Researcher: The target is a DC-UbP/UBTD2 N-terminal domain-containing protein from Selenastraceae, possibly just one domain of it.

Target sequence: MGCFQSKEEAAPGARPRGGKQEQEVAQIRKAVWKADQPLTAAELKRRRDEFWDTQPYYGGSKEIWDVLKAAVASEPALAKVLLEAAEVKVVRHDMSVSYDSRGFRYELPQFVLADPTNLLP

Starting nanobody, numbered sequentially like the target: EVQLVESGGGLVQPGGSLRLSCAASGFTVGSYLMSWVRQAPGKGLEWVSYIRKGSNKTNYADSVKGRFTISRDNSKNTLYLQMNSLRAEDTASYYCARLSLRGGIRFVWGQGTLVTVSS

A model of the two together, with the target as the first chain:
């Protein structure tokens, strides 16, 4: 069983290797999305909390859901460490689709991955 | 009691080398993802390197690839960071960290060891 491993898809010029200014780890690209209706931060948080609280009930592992929740909320370097520790394979650069070591598929909607462009103050 | 104690830091000239050690007690280093994290003066934390549990698979921040090597010696229950070709921007406090996912996401940190790269 061969895994397809293409780096060229990741896009040219993620950045030239300079290593000069503050060392940056590779960033996971954030989703860009607009809510159908503008949301307050409190409403977005409630929607996110409901998602994270209910998903383990429908499948997968609570441990993996907890890792995904932490990784989405973390800087890219820490997110990578968490995912490696849990043996989670991310198949989309925005973290929207992942698989655990048993092959279960985890899908994350845009509203947990990034704030919408029309978030109310 | 779980403890991590870093050592081996010090003052070194650019281009020099240092080897950091992290002595672990209360657990086996091979059973957890272990990492080195650094904090330069006035800066946030930067994950430098990690080594996976149960294997020797490793990963490095781009800023240190080719210069730093993480390793562990399970017989001595010790994690190492070999730092070569040191640069002024490597100046930082270096921390050893253990990540556990049992019962939630948990980190254990050592006290840190200071590395100063200066001519």
């Amino acid at each position: 069983m061969g895994c397809f491993q293409s780096k060229e898809e990741a896009a040219p010029g993620a950045r030239p290797r300079g290593g000069k200014q503050e060392q940056e780890v590779a960033q996971i690209r954030k989703a860009v999305w607009k809510a159908d209706q503008p949301l307050t931060a409190a409403e977005l948080k409630r929607r996110r909390d409901e998602f994270w609280d209910t998903q383990p009930y429908y499948g997968g592992s609570k441990e993996i859901w907890d890792v995904l929740k932490a990784a989405v909320a973390s800087e890219p370097a820490l997110a990578k460490v968490l995912l490696e520790a849990a043996e989670v394979k991310v198949v989309r650069h925005d973290m929207s689709v992942s698989y655990d070591s048993r092959g279960f598929r985890y899908e994350l909607p845009q509203f947990v991955l990034a704030d919408p462009t029309n978030l109310l103050p | 009691e779980v403890q991590l104690v870093e050592s081996g830091g010090g003052l070194v000239q650019p281009g020099g080398s240092l080897r950091l050690s992290c002595a672990a007690s209360g657990f086996t280093v091979g059973s957890y993802l272990m990492s080195w994290v650094r904090q330069a003066p006035g800066k946030g934390l930067e994950w430098v390197s990690y080594i996976r549990k149960g294997s020797n698979k490793t990963n490095y921040a781009d800023s240190v690839k080719g210069r730093f090597t993480i390793s562990r010696d399970n017989s001595k229950n010790t994690l190492y960071l070999q730092m070569n070709s040191l640069r002024a921007e490597d100046t930082a406090s270096y921390y050893c960290a253990r990540l556990s996912l049992r019962g939630g996401i948990r980190f254990v940190w050592g006290q840190g060891t200071l590395v100063t790269v200066s001519s």

Modeller: All structures and mutation effects here are inferred from computed predictions, not measured.

Researcher: The first trial is Phe107Asp, in the binder's CDR3. Does it outperform the starting sequence at binding?

Modeller: No, it is predicted to underperform. Phe107 rests against the target's Leu78 and Leu82, whereas the Asp variant has no reliable pose. A charged carboxylate probably makes a poor partner for two leucines.

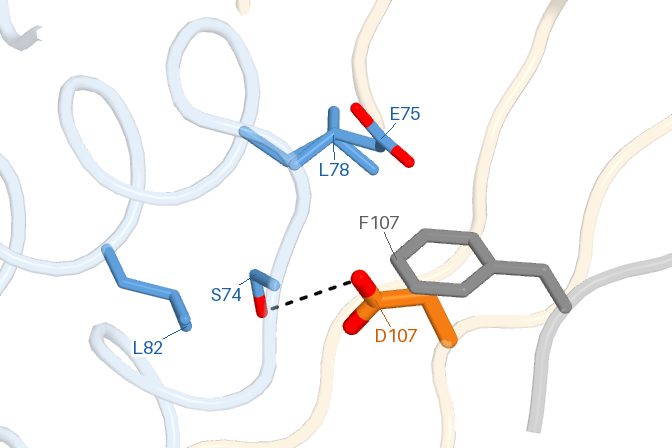
Phe107Asp beside target Ser74, Glu75, Leu78 and Leu82, with the old side chain gray, the new one orange and target residues blue. Throughout, dashed lines are the polar contacts of just the one model drawn; the text goes by what most predictions agree on, which may be fewer bonds.

Researcher: Would Ile105Leu, also in CDR3, be expected to raise or lower binding?

Modeller: Lower it, most likely. Ile105 sits against the target's Val67 and Leu82, and with Leu the binder cannot be placed confidently. Both side chains are hydrophobic and equal in size, so the position of the branch may matter.

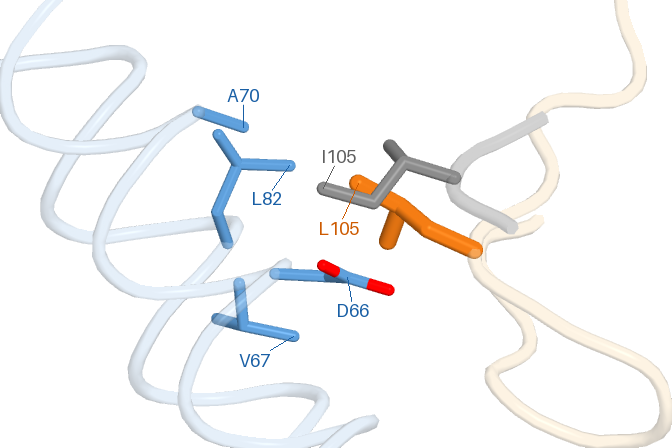
Ile105Leu with target Asp66, Val67, Ala70 and Leu82.

Researcher: Comment on whether Leu33Arg in CDR1, together with Tyr50Glu in CDR2, favours binding.

Modeller: The pair strongly disfavours predicted binding. Leu33 lies on the target's Val81, Glu84 and Ala85, and Tyr50 on Val81 and Glu84. The variant has no dependable pose. Charges around Val81 could be costly, and Glu50 might repel the target's Glu84, but the two effects cannot be separated.

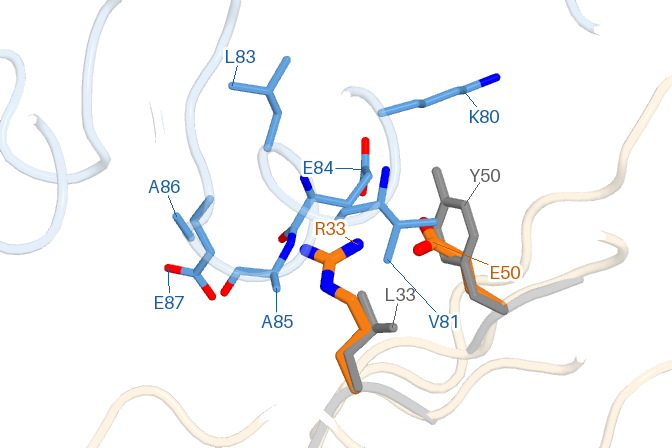
Leu33Arg and Tyr50Glu laid onto the earlier pose, with target Lys80, Val81 and Leu83 through Glu87.

Researcher: Does the Leu33Phe variant bind more tightly?

Modeller: Yes, it is modelled as binding more tightly. Like Leu, Phe touches the target's Val81, Glu84 and Ala85. The pose shifts, and the binder's Leu99 loses contact with Val81. The broader ring plausibly covers this stretch of helix better. This variant becomes the parent sequence, on which further mutations are made.

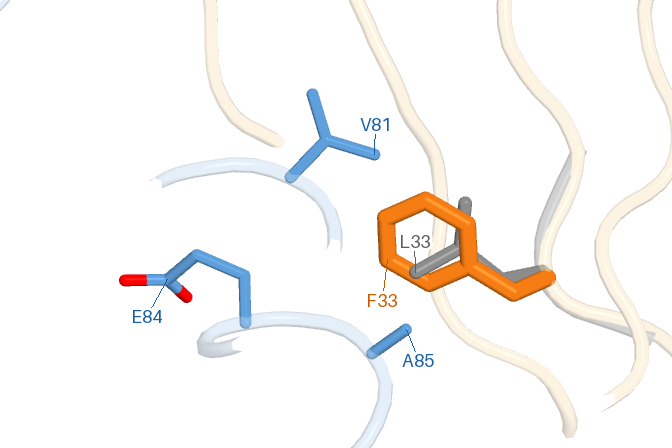
Leu33Phe with target Val81, Glu84 and Ala85, the old binder laid onto the new pose.

Researcher: Would you expect Leu101Ala, in CDR3, to loosen the binder's hold?

Modeller: Yes, the predicted hold loosens greatly. Leu101 bridges two helical stretches of the target, touching Glu63 and Val67 on one and Ala85 and Ala86 on the other. With Ala, no convincing pose emerges. A lone methyl group is probably too short to span them.

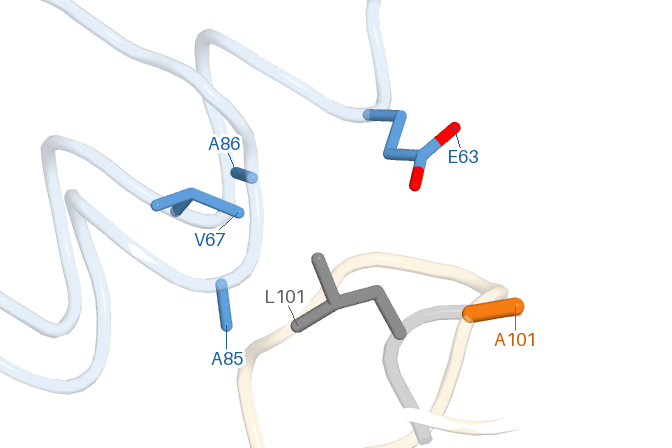
Leu101Ala with target Glu63, Val67, Ala85 and Ala86.

Researcher: Does Val29Leu, in CDR1, outperform the parent sequence?

Modeller: No, they perform alike in the predictions. The pose shifts, but neither side chain keeps a consistent contact with the target, which may explain the indifference. Val29 stays.

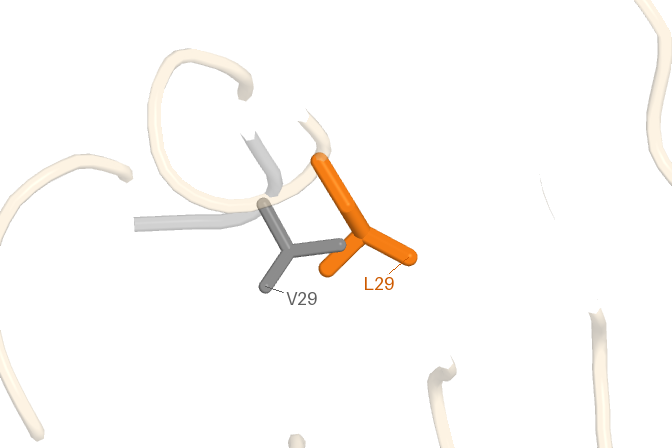
Val29Leu, with no target residue close enough to draw.

Researcher: Would Leu101Phe be expected to raise or lower binding?

Modeller: Lower it, most likely. Phe reaches the same target residues as Leu: Glu63, Val67, Ala85 and Ala86. However, the pose shifts. The binder's Tyr50 and Asn59 gain hydrogen bonds to the target's Glu84, while Arg52 loses its salt bridge and Phe33 its packing with that residue. The binder's Tyr50 also leaves target Val81. I infer that the ring is too bulky here and disturbs the fit elsewhere.

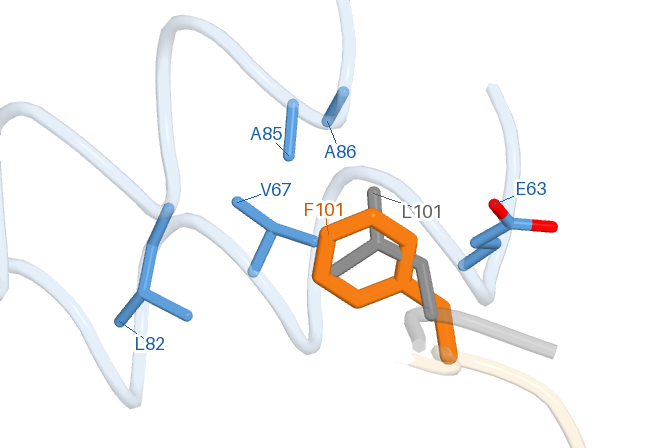
Leu101Phe with target Glu63, Val67, Leu82, Ala85 and Ala86.

Researcher: Does Tyr50Pro, combined with Leu99Arg in CDR3, favour or disfavour binding?

Modeller: It heavily disfavours binding in the prediction. Tyr50 covers the target's Val81 and Glu84, and Leu99 meets Leu82 and Ala85. The variant's placement is uncertain. Proline removes a ring and may distort the binder's strand, while arginine brings charge to a nonpolar patch. Either or both could be responsible.

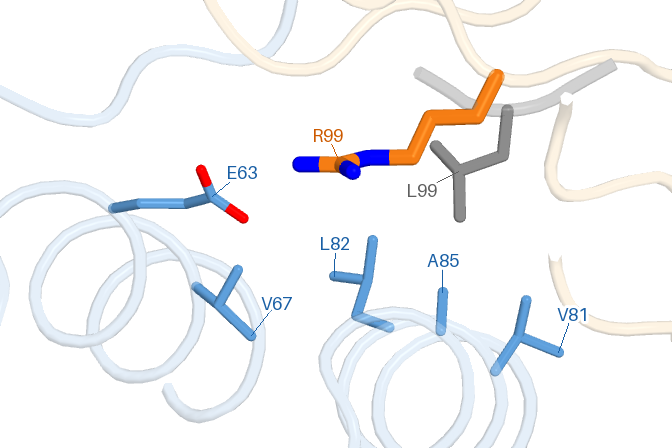
Leu99Arg laid onto the earlier pose, with target Glu63, Val67, Val81, Leu82 and Ala85.

Researcher: Does Gly54Tyr, in CDR2, bind more tightly than the parent sequence?

Modeller: No, predicted binding is essentially unchanged. Gly54 has no lasting target contact, and the much larger Tyr finds none either, despite a shift in pose. The extra surface seems to go unused, and the mutation is not kept.

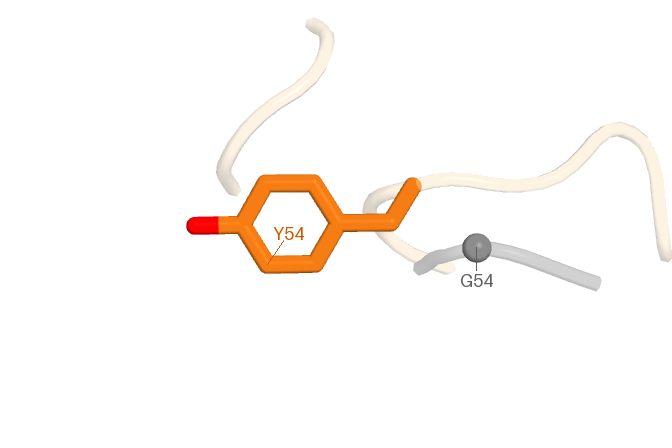
Gly54Tyr, with no target residue near enough to show.

Researcher: Would Gly30Ile in CDR1 with Lys53Arg in CDR2 loosen the hold?

Modeller: No, the modelled hold is about the same. The pose moves, but neither position engages the target steadily before or after. Both appear to lie outside the interface, and the parent sequence stands.

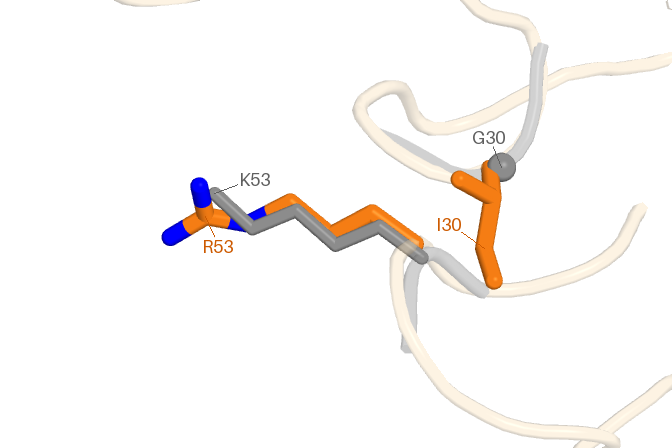
Lys53Arg and Gly30Ile, the old binder laid onto the new pose, with no target residue close enough to draw.

Researcher: Does a variant with Phe33Asn and, in CDR2, Arg52Asn outperform the parent sequence?

Modeller: No, it is predicted to underperform by a wide margin. Phe33 covers the target's Val81, Glu84 and Ala85. Arg52 forms salt bridges with the target's Glu84 and Glu87 and a hydrogen bond to the Glu84 backbone. The variant yields no trustworthy pose. Short, neutral asparagines offer neither the ring nor the positive charge, though which loss matters more is unresolved.

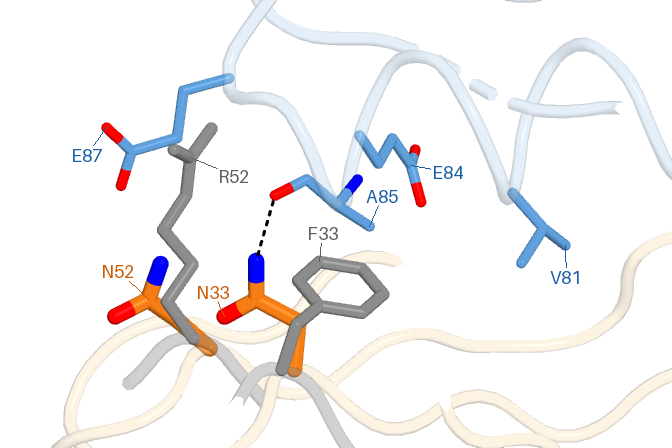
Phe33Asn and Arg52Asn with target Val81, Glu84, Ala85 and Glu87.

Researcher: Would Val29Leu together with Phe107Trp be expected to raise or lower binding?

Modeller: Raise it, most likely. The binder's position 29 still has no regular target contact. Where Phe107 presses on the target's Leu78 and Leu82, Trp only grazes Leu78, Val81 and Leu82, in a different pose. Val29Leu alone is neutral, so Trp is the likelier cause. Its larger ring may suit this nonpolar surface, although such light contacts do not fully explain the gain. Both mutations enter the parent sequence.

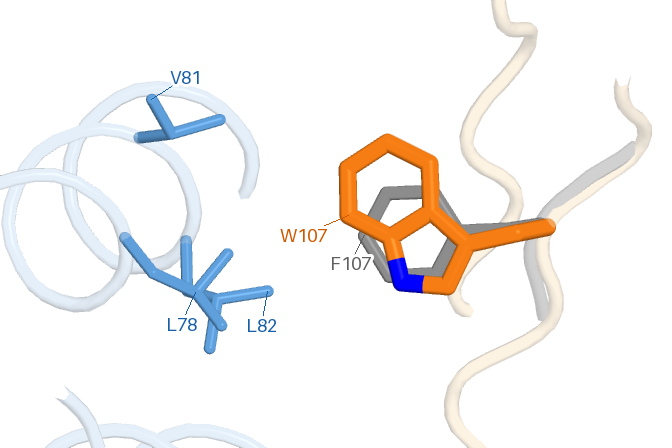
Phe107Trp with target Leu78, Val81 and Leu82, the old binder laid onto the new pose.

Researcher: Comment on whether Leu99Tyr favours or disfavours binding.

Modeller: It sharply disfavours predicted binding. Leu99 touches the target's Leu82 and Ala85, while Tyr keeps only Ala85. As the pose shifts, the binder's Trp107 settles against target Val81, but its Leu101 loses target Ala86 and its Ile105 loses target Leu82. The large ring probably crowds this spot and pushes its CDR3 neighbours out of place.

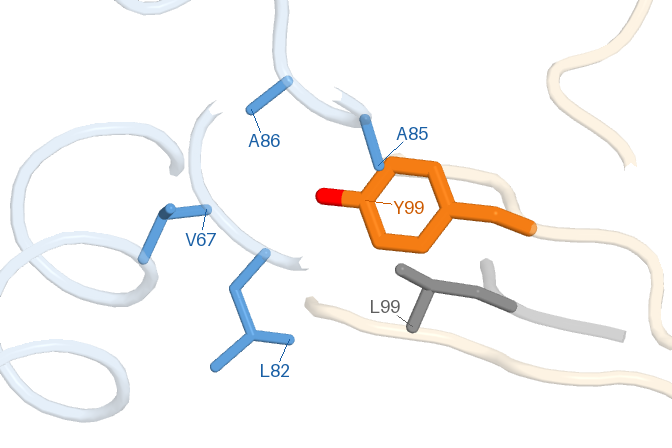
Leu99Tyr with target Val67, Leu82, Ala85 and Ala86.

Researcher: Does Thr58Ser, in CDR2, bind more tightly?

Modeller: No, computed binding is essentially unchanged. Neither residue makes a persistent target contact, so dropping a methyl group presumably costs the interface nothing. Thr58 remains.

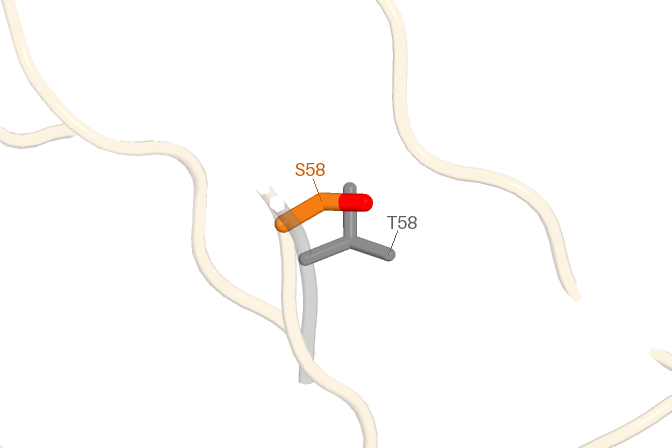
Thr58Ser, with no target residue within drawing range.

Researcher: Would you expect Arg102Ser, in CDR3, to loosen the hold?

Modeller: No, the predicted hold is unchanged. Arg and Ser both just brush the target's Glu63. Opposite charges might suggest a useful salt bridge, but none is modelled, so the arginine's charge seems dispensable. The parent sequence stays as it is.

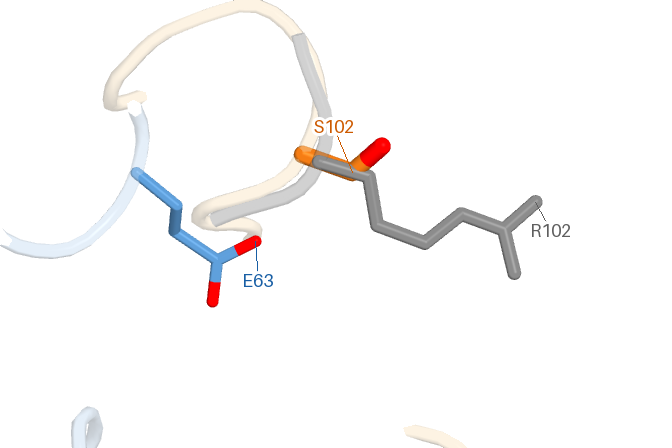
Arg102Ser with target Glu63.

Researcher: Does Asn59Arg in CDR2, paired with Ile105His, outperform the parent sequence?

Modeller: No, it falls far behind in the prediction. In this parent sequence Asn59 has no stable target contact, and Arg gains none. His105 meets the target's Ala70 in place of the Val67 and Leu82 that Ile touches. The pose shifts, and the binder's Trp107 packs against target Leu78. The lost aliphatic packing is a plausible cause, given that Ile105Leu also does worse, but Arg59 may contribute.

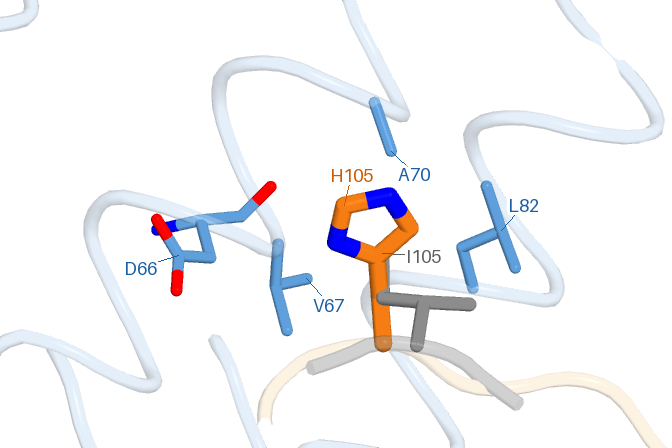
Ile105His with target Asp66, Val67, Ala70 and Leu82.

Researcher: Would Leu99Gln with Gly104Asp, both in CDR3, be expected to raise or lower binding?

Modeller: Lower it considerably, most likely. Leu99 lies against the target's Leu82 and Ala85, Gly104 skims its Asp66, and the variant has no credible pose. Gln brings a polar amide to a hydrophobic patch, while Asp may repel the target's Asp66 or restrict the loop. Neither can be singled out.

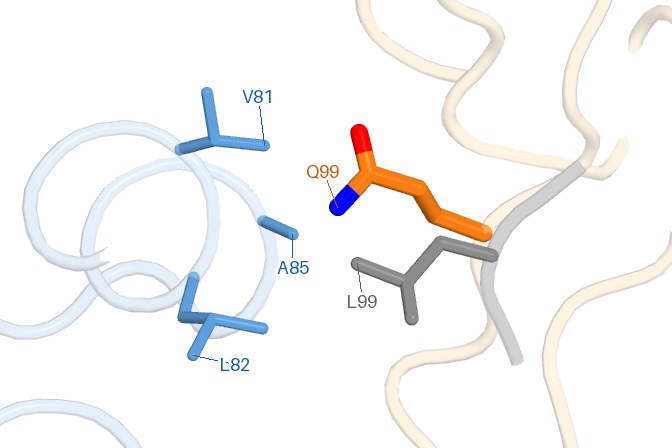
Leu99Gln laid onto the earlier pose, with target Val81, Leu82 and Ala85.

Researcher: Does Leu99Val favour or disfavour binding?

Modeller: It favours binding, as predicted. Val trades Leu's contacts with the target's Leu82 and Ala85 for one with Val81, and the pose shifts. The binder's Ser35 now meets target Val81, and its framework residues Leu45 and Trp47 reach target Leu78 and Ala77, respectively. Trp47 gives up target Leu78, and the binder's Tyr50 gives up target Val81. A smaller hydrophobic side chain may let the framework settle against the helix, which fits the poor result with Tyr. The mutation is kept.

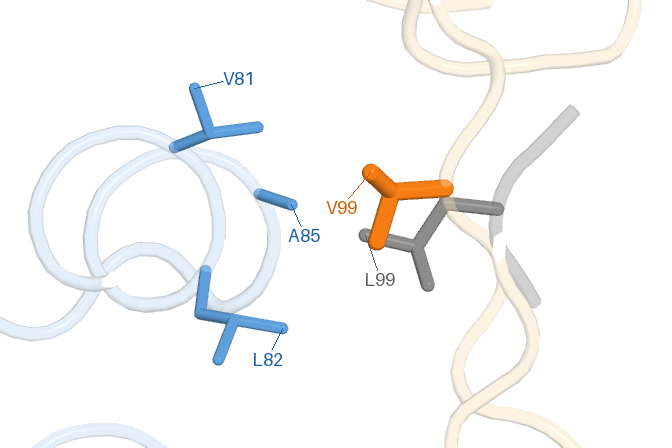
Leu99Val with target Val81, Leu82 and Ala85.

Researcher: Which design comes out best overall?

Modeller: The one carrying Val29Leu, Leu33Phe, Leu99Val and Phe107Trp. It is predicted to bind far better than the starting nanobody, with a confidently modelled interface.

Final sequence: EVQLVESGGGLVQPGGSLRLSCAASGFTLGSYFMSWVRQAPGKGLEWVSYIRKGSNKTNYADSVKGRFTISRDNSKNTLYLQMNSLRAEDTASYYCARVSLRGGIRWVWGQGTLVTVSS

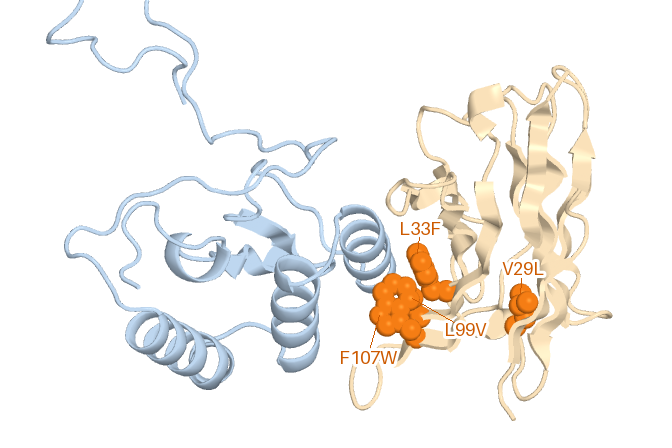
The whole final complex, with the target pale blue, the binder pale orange and side chains that differ from the start as orange spheres.

Researcher: What does this target want from a binder?

Modeller: The predictions favour hydrophobic cover for the target's helical Leu78, Val81, Leu82 and Ala85, extending across to Val67. On the binder, that means an aromatic Phe at 33, a compact Val at 99 and a large ring at 107, where Trp packs against target Leu78, Val81 and Leu82 in the final pose. Binder position 101 prefers Leu to either a smaller or a bulkier residue, and 105 prefers Ile even to Leu.

The binder's framework Leu45, Trp47 and Trp109, along with Ser35, extend that cover. Its Tyr50 and Arg52 answer the target's Glu84 with hydrogen bonds and a salt bridge, although neither is tested alone. The changes tried at binder positions 30, 53, 54, 58 and 102 make little predicted difference, as does Val29Leu by itself.

The predictions argue against Asp at binder position 107, large rings at 99 or 101, and trimming 101 to Ala. Charged or polar replacements at 33, 99 and 105 also look unfavourable, though that evidence comes only from paired mutations.